# Mutational analysis of a nanobody designed against a BrnT family toxin

The starting design is a 122-residue nanobody (VHH) that sits on its target, a BrnT family toxin, through all three CDRs and part of the framework. All effects on binding are inferred from modelled structures, and neither structures nor effects have been tested experimentally.

Target sequence: MKVETTLYGIRFEWDSEKAATNLRKHGVSFEIAREAFFDPFVRVVEASGENEARDALIGMTREGRLLFVVHIEHTDEIFRLISARPATVAERRLYEDG

Starting nanobody: QVQLQESGGGLVQAGGSLRLSCAASGTGFIIIVMGWYRQAPGKERELVASIIRNGLTLYADSVKGRFTISRDNAKNTVYLQMNSLKPEDTAVYYCAVYASYYDDPGVVYEYWGQGTQVTVSS

In silico complex, binder last:
Amino acid sequence: MKVETTLYGIRFEWDSEKAATNLRKHGVSFEIAREAFFDPFVRVVEASGENEARDALIGMTREGRLLFVVHIEHTDEIFRLISARPATVAERRLYEDG
Amino acid sequence: QVQLQESGGGLVQAGGSLRLSCAASGTGFIIIVMGWYRQAPGKERELVASIIRNGLTLYADSVKGRFTISRDNAKNTVYLQMNSLKPEDTAVYYCAVYASYYDDPGVVYEYWGQGTQVTVSS
Repeated sequence: MKVETTLYGIRFEWDSEKAATNLRKHGVSFEIAREAFFDPFVRVVEASGENEARDALIGMTREGRLLFVVHIEHTDEIFRLISARPATVAERRLYEDG
Repeated sequence: QVQLQESGGGLVQAGGSLRLSCAASGTGFIIIVMGWYRQAPGKERELVASIIRNGLTLYADSVKGRFTISRDNAKNTVYLQMNSLKPEDTAVYYCAVYASYYDDPGVVYEYWGQGTQVTVSS
């Protein structure tokens, strides 16, 4: 089932079953993950894996959680969230380096 | 308070170009998102393009490849370069800004411009 939400005028969507799996697996809700998109120091990185349509970012939520968020940039004015998890030590270093 | 000044609308022939500008003025705030929306008579207001302070952008499918959103952080100004204009682009274009203030960073305020008419003749 598709969920659509809006934060600061930016639209986000995700599959509700994927969101539930992600929360169980990683402890991160997609509602919190969308906050990372607004981090002024966000680091956009190429997503690990095989899908060229996917992007990733390393960004801080409003409450200070640093996340790695995999998403698809839609030309339909919406970001689709695929997965979100806490950043690794290496990813935190990338974020802090720059 | 954030104050918005829009400019650049007008009448243009199909195939032509216009550049819209929206300048945000005031003190003590940071702009998180700036964007352009449009509303044609009898239609719902729709997003045209948005840009987040960190550079991420989104476009409506109907304008992708023809319109470009950009911003100048030093001037707190967002631009919409509109190329290859079509009669169906005719609408009132509104600037929207989402901003927070340094002394209350947990609250984000939404501001709208007055709108500027864009008319594309066939």

Numbering is sequential along each chain rather than by an antibody scheme. In CDR2, Ile52 packs on target Ile10 and Phe38, Leu56 on helical Phe37, and Leu58 on the strand residues Ile10, Glu77, Ile78 and Phe79. Asn54 hydrogen-bonds to the target backbone at Phe37 and Asp39 and rests on Pro40 and Val42. Ile32, Val33, Tyr98 and Val108, from CDR1 and CDR3, gather around target Tyr8 to Ile10, while framework Leu47 and Asp61 meet target Thr75 to Glu77.

Each candidate carries mutations in the nanobody and is compared with the reference, the best design so far.

## 1. N54L/L56G/L58S/Y59V

Computed against the reference, N54L/L56G/L58S/Y59V is negative for binding. The pose shifts: Leu54 lacks the asparagine's hydrogen bonds, Gly56 leaves target Phe37, and Ser58 trades leucine's packing for contact with target Arg11 and backbone hydrogen bonds there and at Glu77. Position 59 remains marginal. New CDR1 contacts with target Pro40 apparently cannot offset these losses.

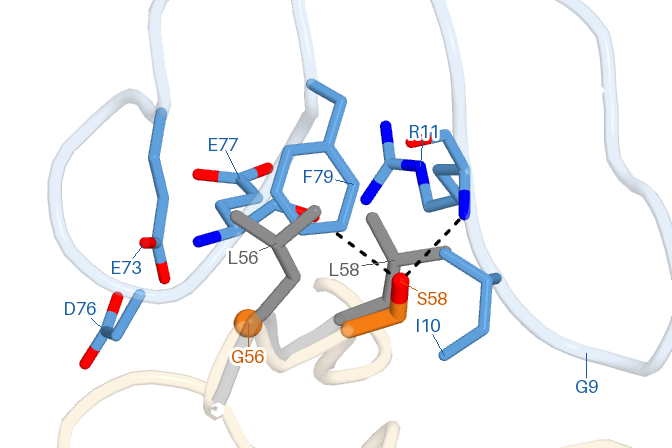
L58S and L56G near target Arg11, Glu77 and Phe79, with the old binder laid onto the new pose (old side chains gray, new ones orange, target residues blue). Throughout, dashed lines are the polar contacts of just the one model drawn; some don't hold up in repeat predictions, and the text doesn't count them.

## 2. N54E/T57S/L58D/G106R

If N54E/T57S/L58D/G106R is introduced, binding is predicted to be far poorer, and no reliable pose emerges. Thr57 and Gly106 only graze the target in the reference. Charge may be responsible, since the new side chains would put acids near target Asp39 and Glu77 and an arginine near target Arg62.

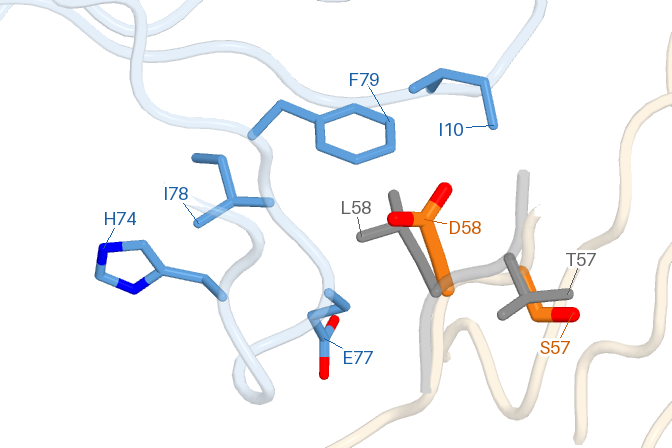
L58D and T57S laid onto the earlier pose, near target Ile10, Glu77 and Phe79.

## 3. N54H/Y98N

With N54H/Y98N, the nanobody is expected to bind far less avidly. No dependable complex is available to inspect, but histidine may not reproduce the hydrogen bonds of Asn54, and Asn98 lacks the ring that covers target Tyr8 and Gly9.

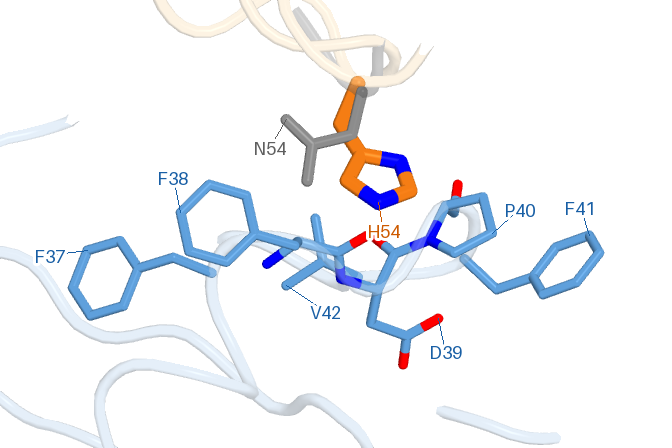
N54H laid onto the earlier pose, beside target Phe37 to Val42.

## 4. V33I/L58W

The computed outcome for V33I/L58W is strongly negative for binding, with the placement left uncertain. Both mutations enlarge side chains that already pack on target Ile10, so crowding is a plausible cause.

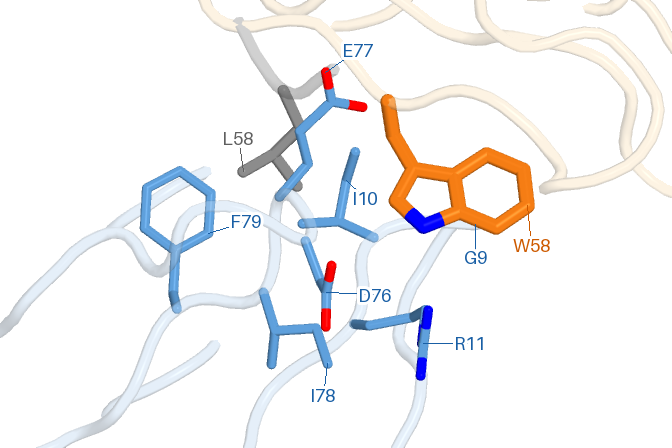
L58W among target Ile10, Glu77, Ile78 and Phe79.

## 5. S50A/T57A

If S50A/T57A is made, predicted binding is poorer. Position 50 brushes target Ile10 before and after, and position 57 adds only a faint touch of target Glu73 to its touch of Phe79. The contacts do not explain the decline.

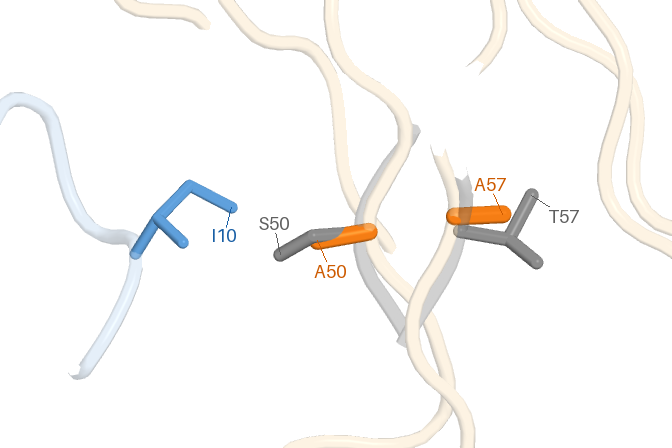
T57A and S50A, shown with target Ile10.

## 6. N54G/L56I

With N54G/L56I, the nanobody is predicted to bind more avidly, and this candidate becomes the reference. Gly54 gives up the asparagine's hydrogen bonds, but Ile56 reaches beyond target Phe37 to Val42, Val44 and Phe79. Nanobody Ile52 also gains target Phe37, Arg53 hydrogen-bonds to the Phe38 backbone, and Ala60 packs on Glu77. Glycine may let CDR2 settle so that the branched isoleucine fills this hydrophobic patch, although the two effects cannot be separated.

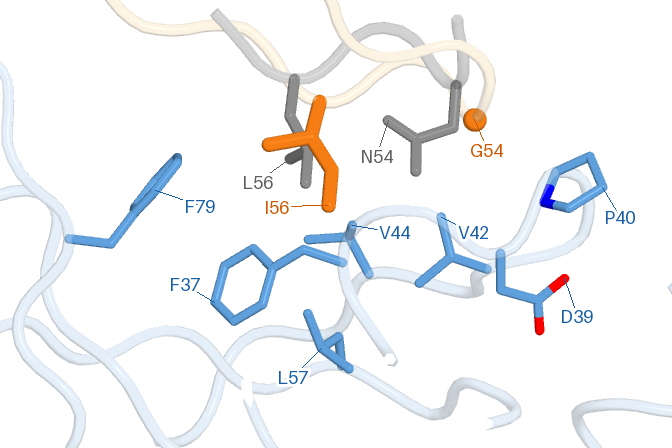
L56I and N54G against target Phe37, Pro40, Val42, Val44 and Phe79.

## 7. I52Y/G54V

Against the new reference, I52Y/G54V is computed to be strongly negative for binding and yields no trustworthy pose. Tyrosine may be too large for the space Ile52 occupies among target Ile10, Phe37 and Phe38, while valine adds bulk where Gly54 skims target Pro40 and Val42.

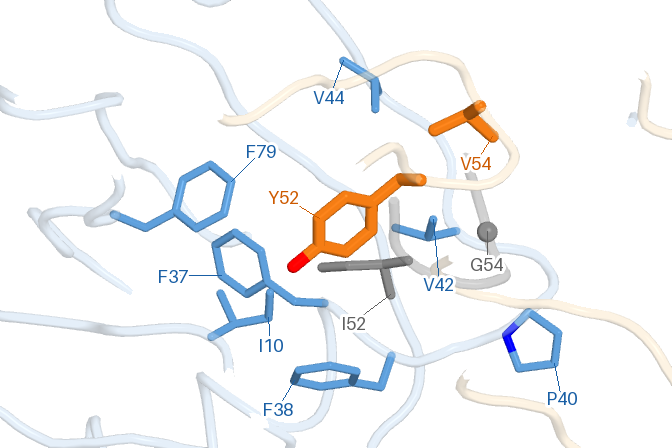
I52Y and G54V near target Ile10, Phe37, Phe38 and Val42.

## 8. I52N/R53W

If I52N/R53W is introduced, binding is expected to be much poorer, and the model cannot place the nanobody reliably. Asparagine would bring a polar amide into the greasy site of Ile52. Tryptophan may also disturb the hydrogen bond from position 53 to target Phe38 and its packing on Pro40.

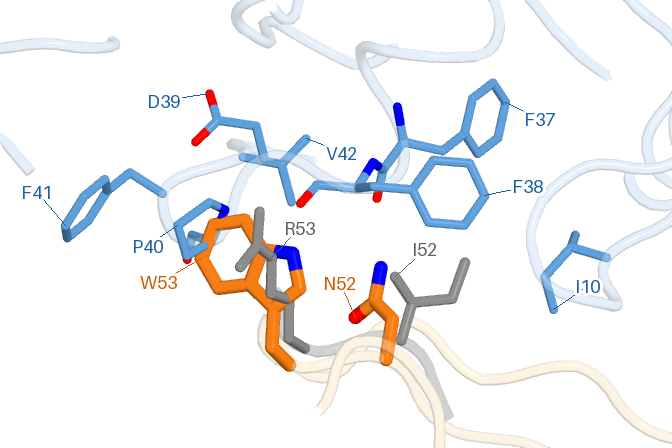
I52N and R53W laid onto the earlier pose, near target Ile10, Phe38 and Pro40.

## 9. I56T/G106M

With I56T/G106M, the nanobody is predicted to bind far less avidly, without a well-defined pose. Threonine keeps isoleucine's branching but is shorter and polar, probably a poor match for target Phe37, Val42, Val44 and Phe79. Met106 also adds bulk near target Arg62.

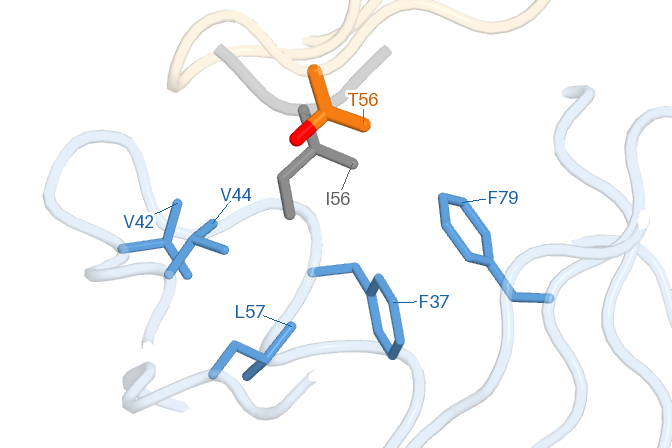
I56T facing target Phe37, Val42, Val44 and Phe79.

## 10. S50G/I52P/Y98Q/G106F

Computed against the reference, S50G/I52P/Y98Q/G106F is strongly negative for binding, and its pose is unresolved. Proline could distort CDR2 at a well-packed position, and glutamine removes the ring lying on target Tyr8 and Gly9. The effects at the lightly touching positions 50 and 106 cannot be disentangled from these.

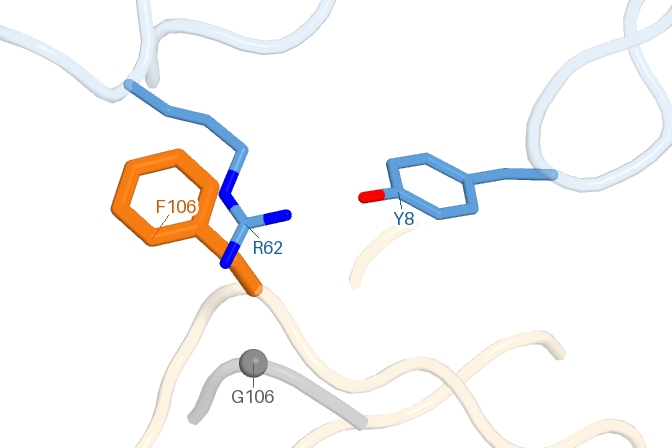
G106F laid onto the earlier pose, with target Tyr8 and Arg62.

## 11. L58F/V108I

If L58F/V108I is made, predicted binding is far poorer, with no credible placement. Leu58 packs on target Glu73, Glu77 and Phe79 in this reference, and Val108 on Tyr8. Together with candidate 4, this suggests that a rigid ring fits badly at position 58, although neither aromatic mutation is tested alone.

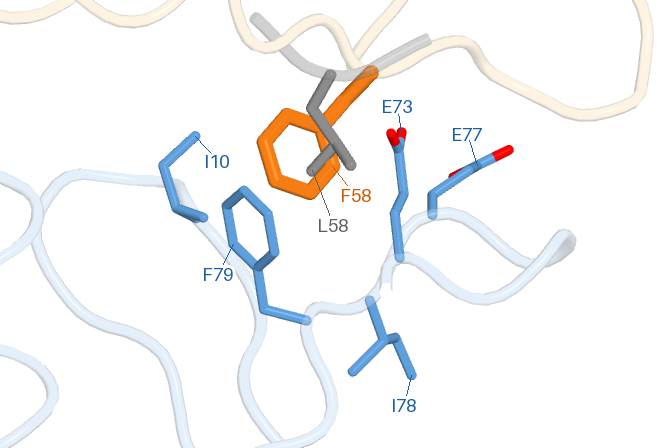
L58F near target Glu73, Glu77, Ile78 and Phe79.

## 12. Y59R/Y98A

With Y59R/Y98A, the nanobody is expected to bind much less avidly, and no firm pose is found. Arginine might seem suited to target Glu73 and Glu77, which Tyr59 only grazes. Any such benefit may be outweighed by removing the Tyr98 ring from target Tyr8 and Gly9.

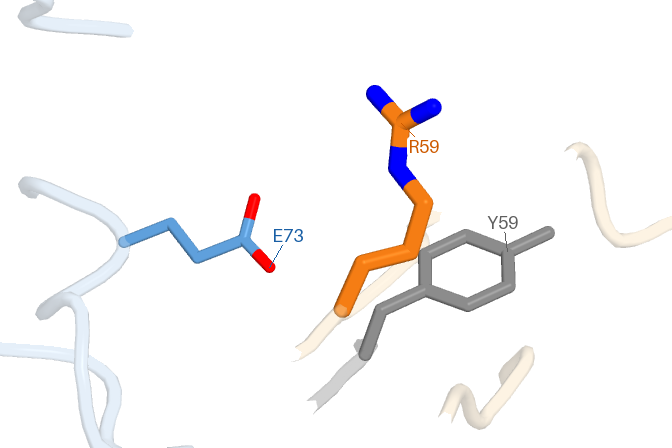
Y59R beside target Glu73.

## 13. R53Q/V108E

The computed outcome for R53Q/V108E is positive for binding, and both mutations enter the reference. Gln53 preserves the arginine's hydrogen bond to the target Phe38 backbone and its packing on Pro40, so positive charge appears dispensable here. Glu108 still packs on target Tyr8 and adds a hydrogen bond to its backbone, a plausible but unisolated source of the gain.

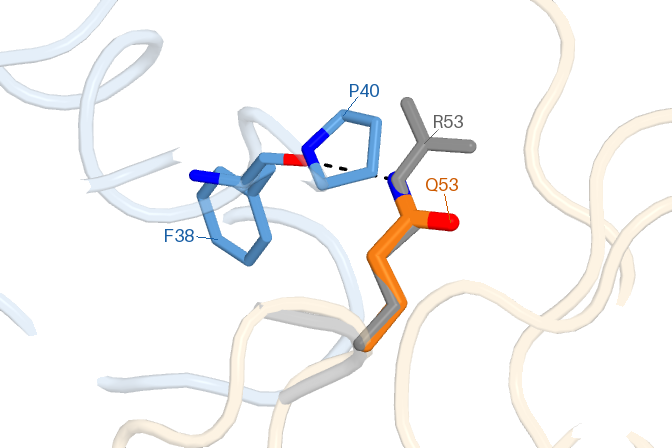
R53Q against target Phe38 and Pro40.

## 14. G54S/Y59F

If G54S/Y59F is introduced, binding is predicted to be far poorer. Both positions touch the target only lightly before and after, but the losses spread: nanobody Ile52 and Ile56 no longer pack on target Phe37, and framework Lys64 loses its salt bridge to target Glu73. Even a small side chain at position 54 may unseat CDR2, though the missing Tyr59 hydroxyl could also contribute.

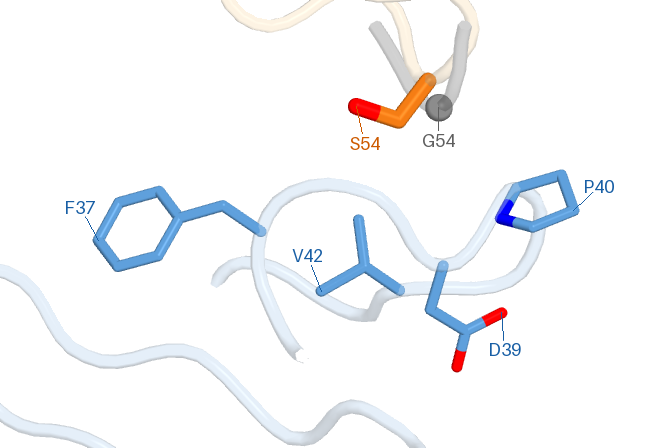
G54S beside target Phe37, Asp39, Pro40 and Val42.

## 15. I30R/L58M/Y98W/Y102E

With I30R/L58M/Y98W/Y102E, the nanobody is predicted to bind more avidly, and the reference takes on all four mutations. Met58 retains leucine's contacts with target Glu73, Glu77 and Phe79 and adds Ile78, perhaps because its flexible chain adapts to this surface. Trp98 covers target Tyr8 and Gly9 with a broader ring. Positions 30 and 102 make no persistent contact before or after, and no single mutation can be credited.

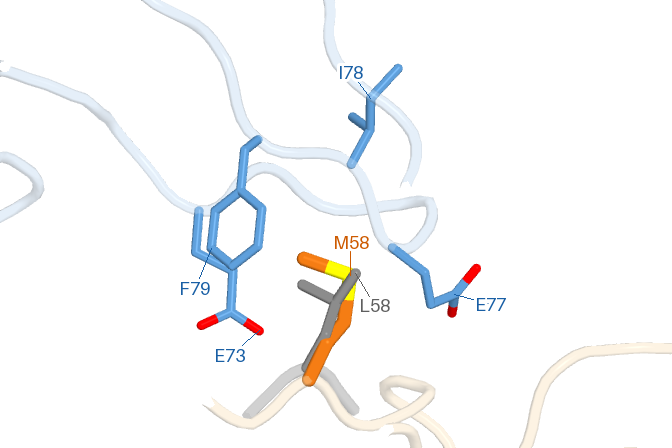
L58M among target Glu73, Glu77, Ile78 and Phe79.

## 16. I52Y/G54K

Computed against the reference, I52Y/G54K is strongly negative for binding and gives no reliable pose. As in candidate 7, both positions grow, probably crowding the target around Phe37 and Phe38. Any attraction between Lys54 and target Asp39 seems insufficient to compensate.

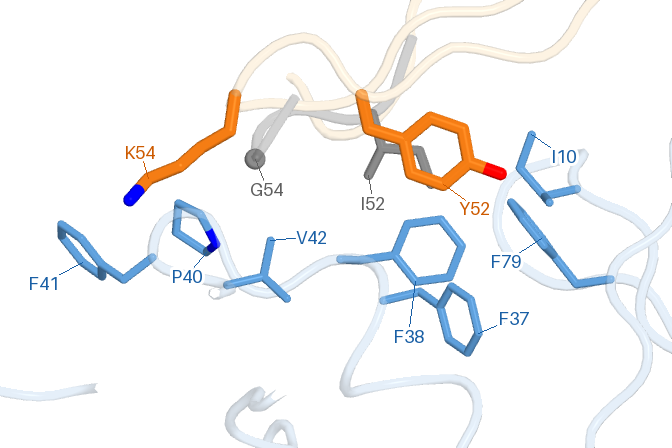
I52Y and G54K near target Ile10, Phe37, Phe38 and Pro40.

## The final design and what the target favors

The best design is candidate 15, which carries I30R/R53Q/N54G/L56I/L58M/Y98W/Y102E/V108E. Its interface is modelled with confidence, and its predicted binding is far better than that of the starting design.

Final nanobody: QVQLQESGGGLVQAGGSLRLSCAASGTGFRIIVMGWYRQAPGKERELVASIIQGGITMYADSVKGRFTISRDNAKNTVYLQMNSLKPEDTAVYYCAVWASYEDDPGVEYEYWGQGTQVTVSS

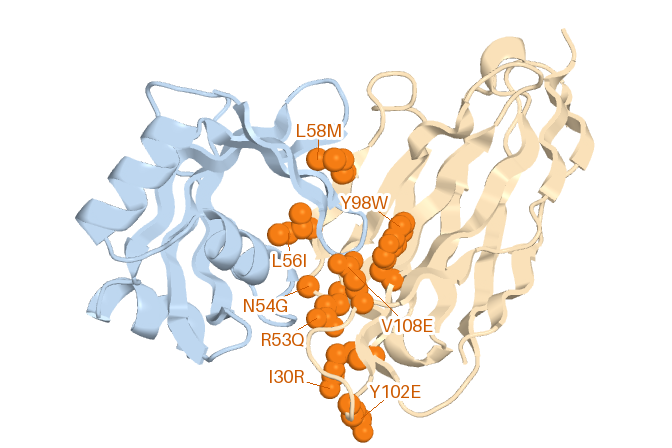
The final complex, with the target in pale blue, the nanobody in pale orange and side chains that differ from the start as orange spheres.

The predictions favor an aliphatic CDR2 core: Ile52 on target Ile10, Phe37 and Phe38, Ile56 on Phe37, Val42, Val44 and Phe79, and flexible Met58 on Glu73 and Glu77 to Phe79. Within this loop, they favor glycine at position 54 and a hydrogen bond from position 53 to the target Phe38 backbone, for which glutamine suffices.

Around target Tyr8, they favor a large aromatic side chain at nanobody position 98 and a residue at 108 that both packs and hydrogen-bonds, supported by Ile32 and Val33. Framework Leu47, Ala60 and Asp61 meet target Glu77, the last despite its like charge, and Lys64 pairs with target Glu73.

Because mutations are always combined, the cautions are inferences. The predictions disfavor rings at positions 52 and 58, small or polar replacements at 52, 56 and 58, loss of the ring at 98, and added bulk at Gly54 or Gly106.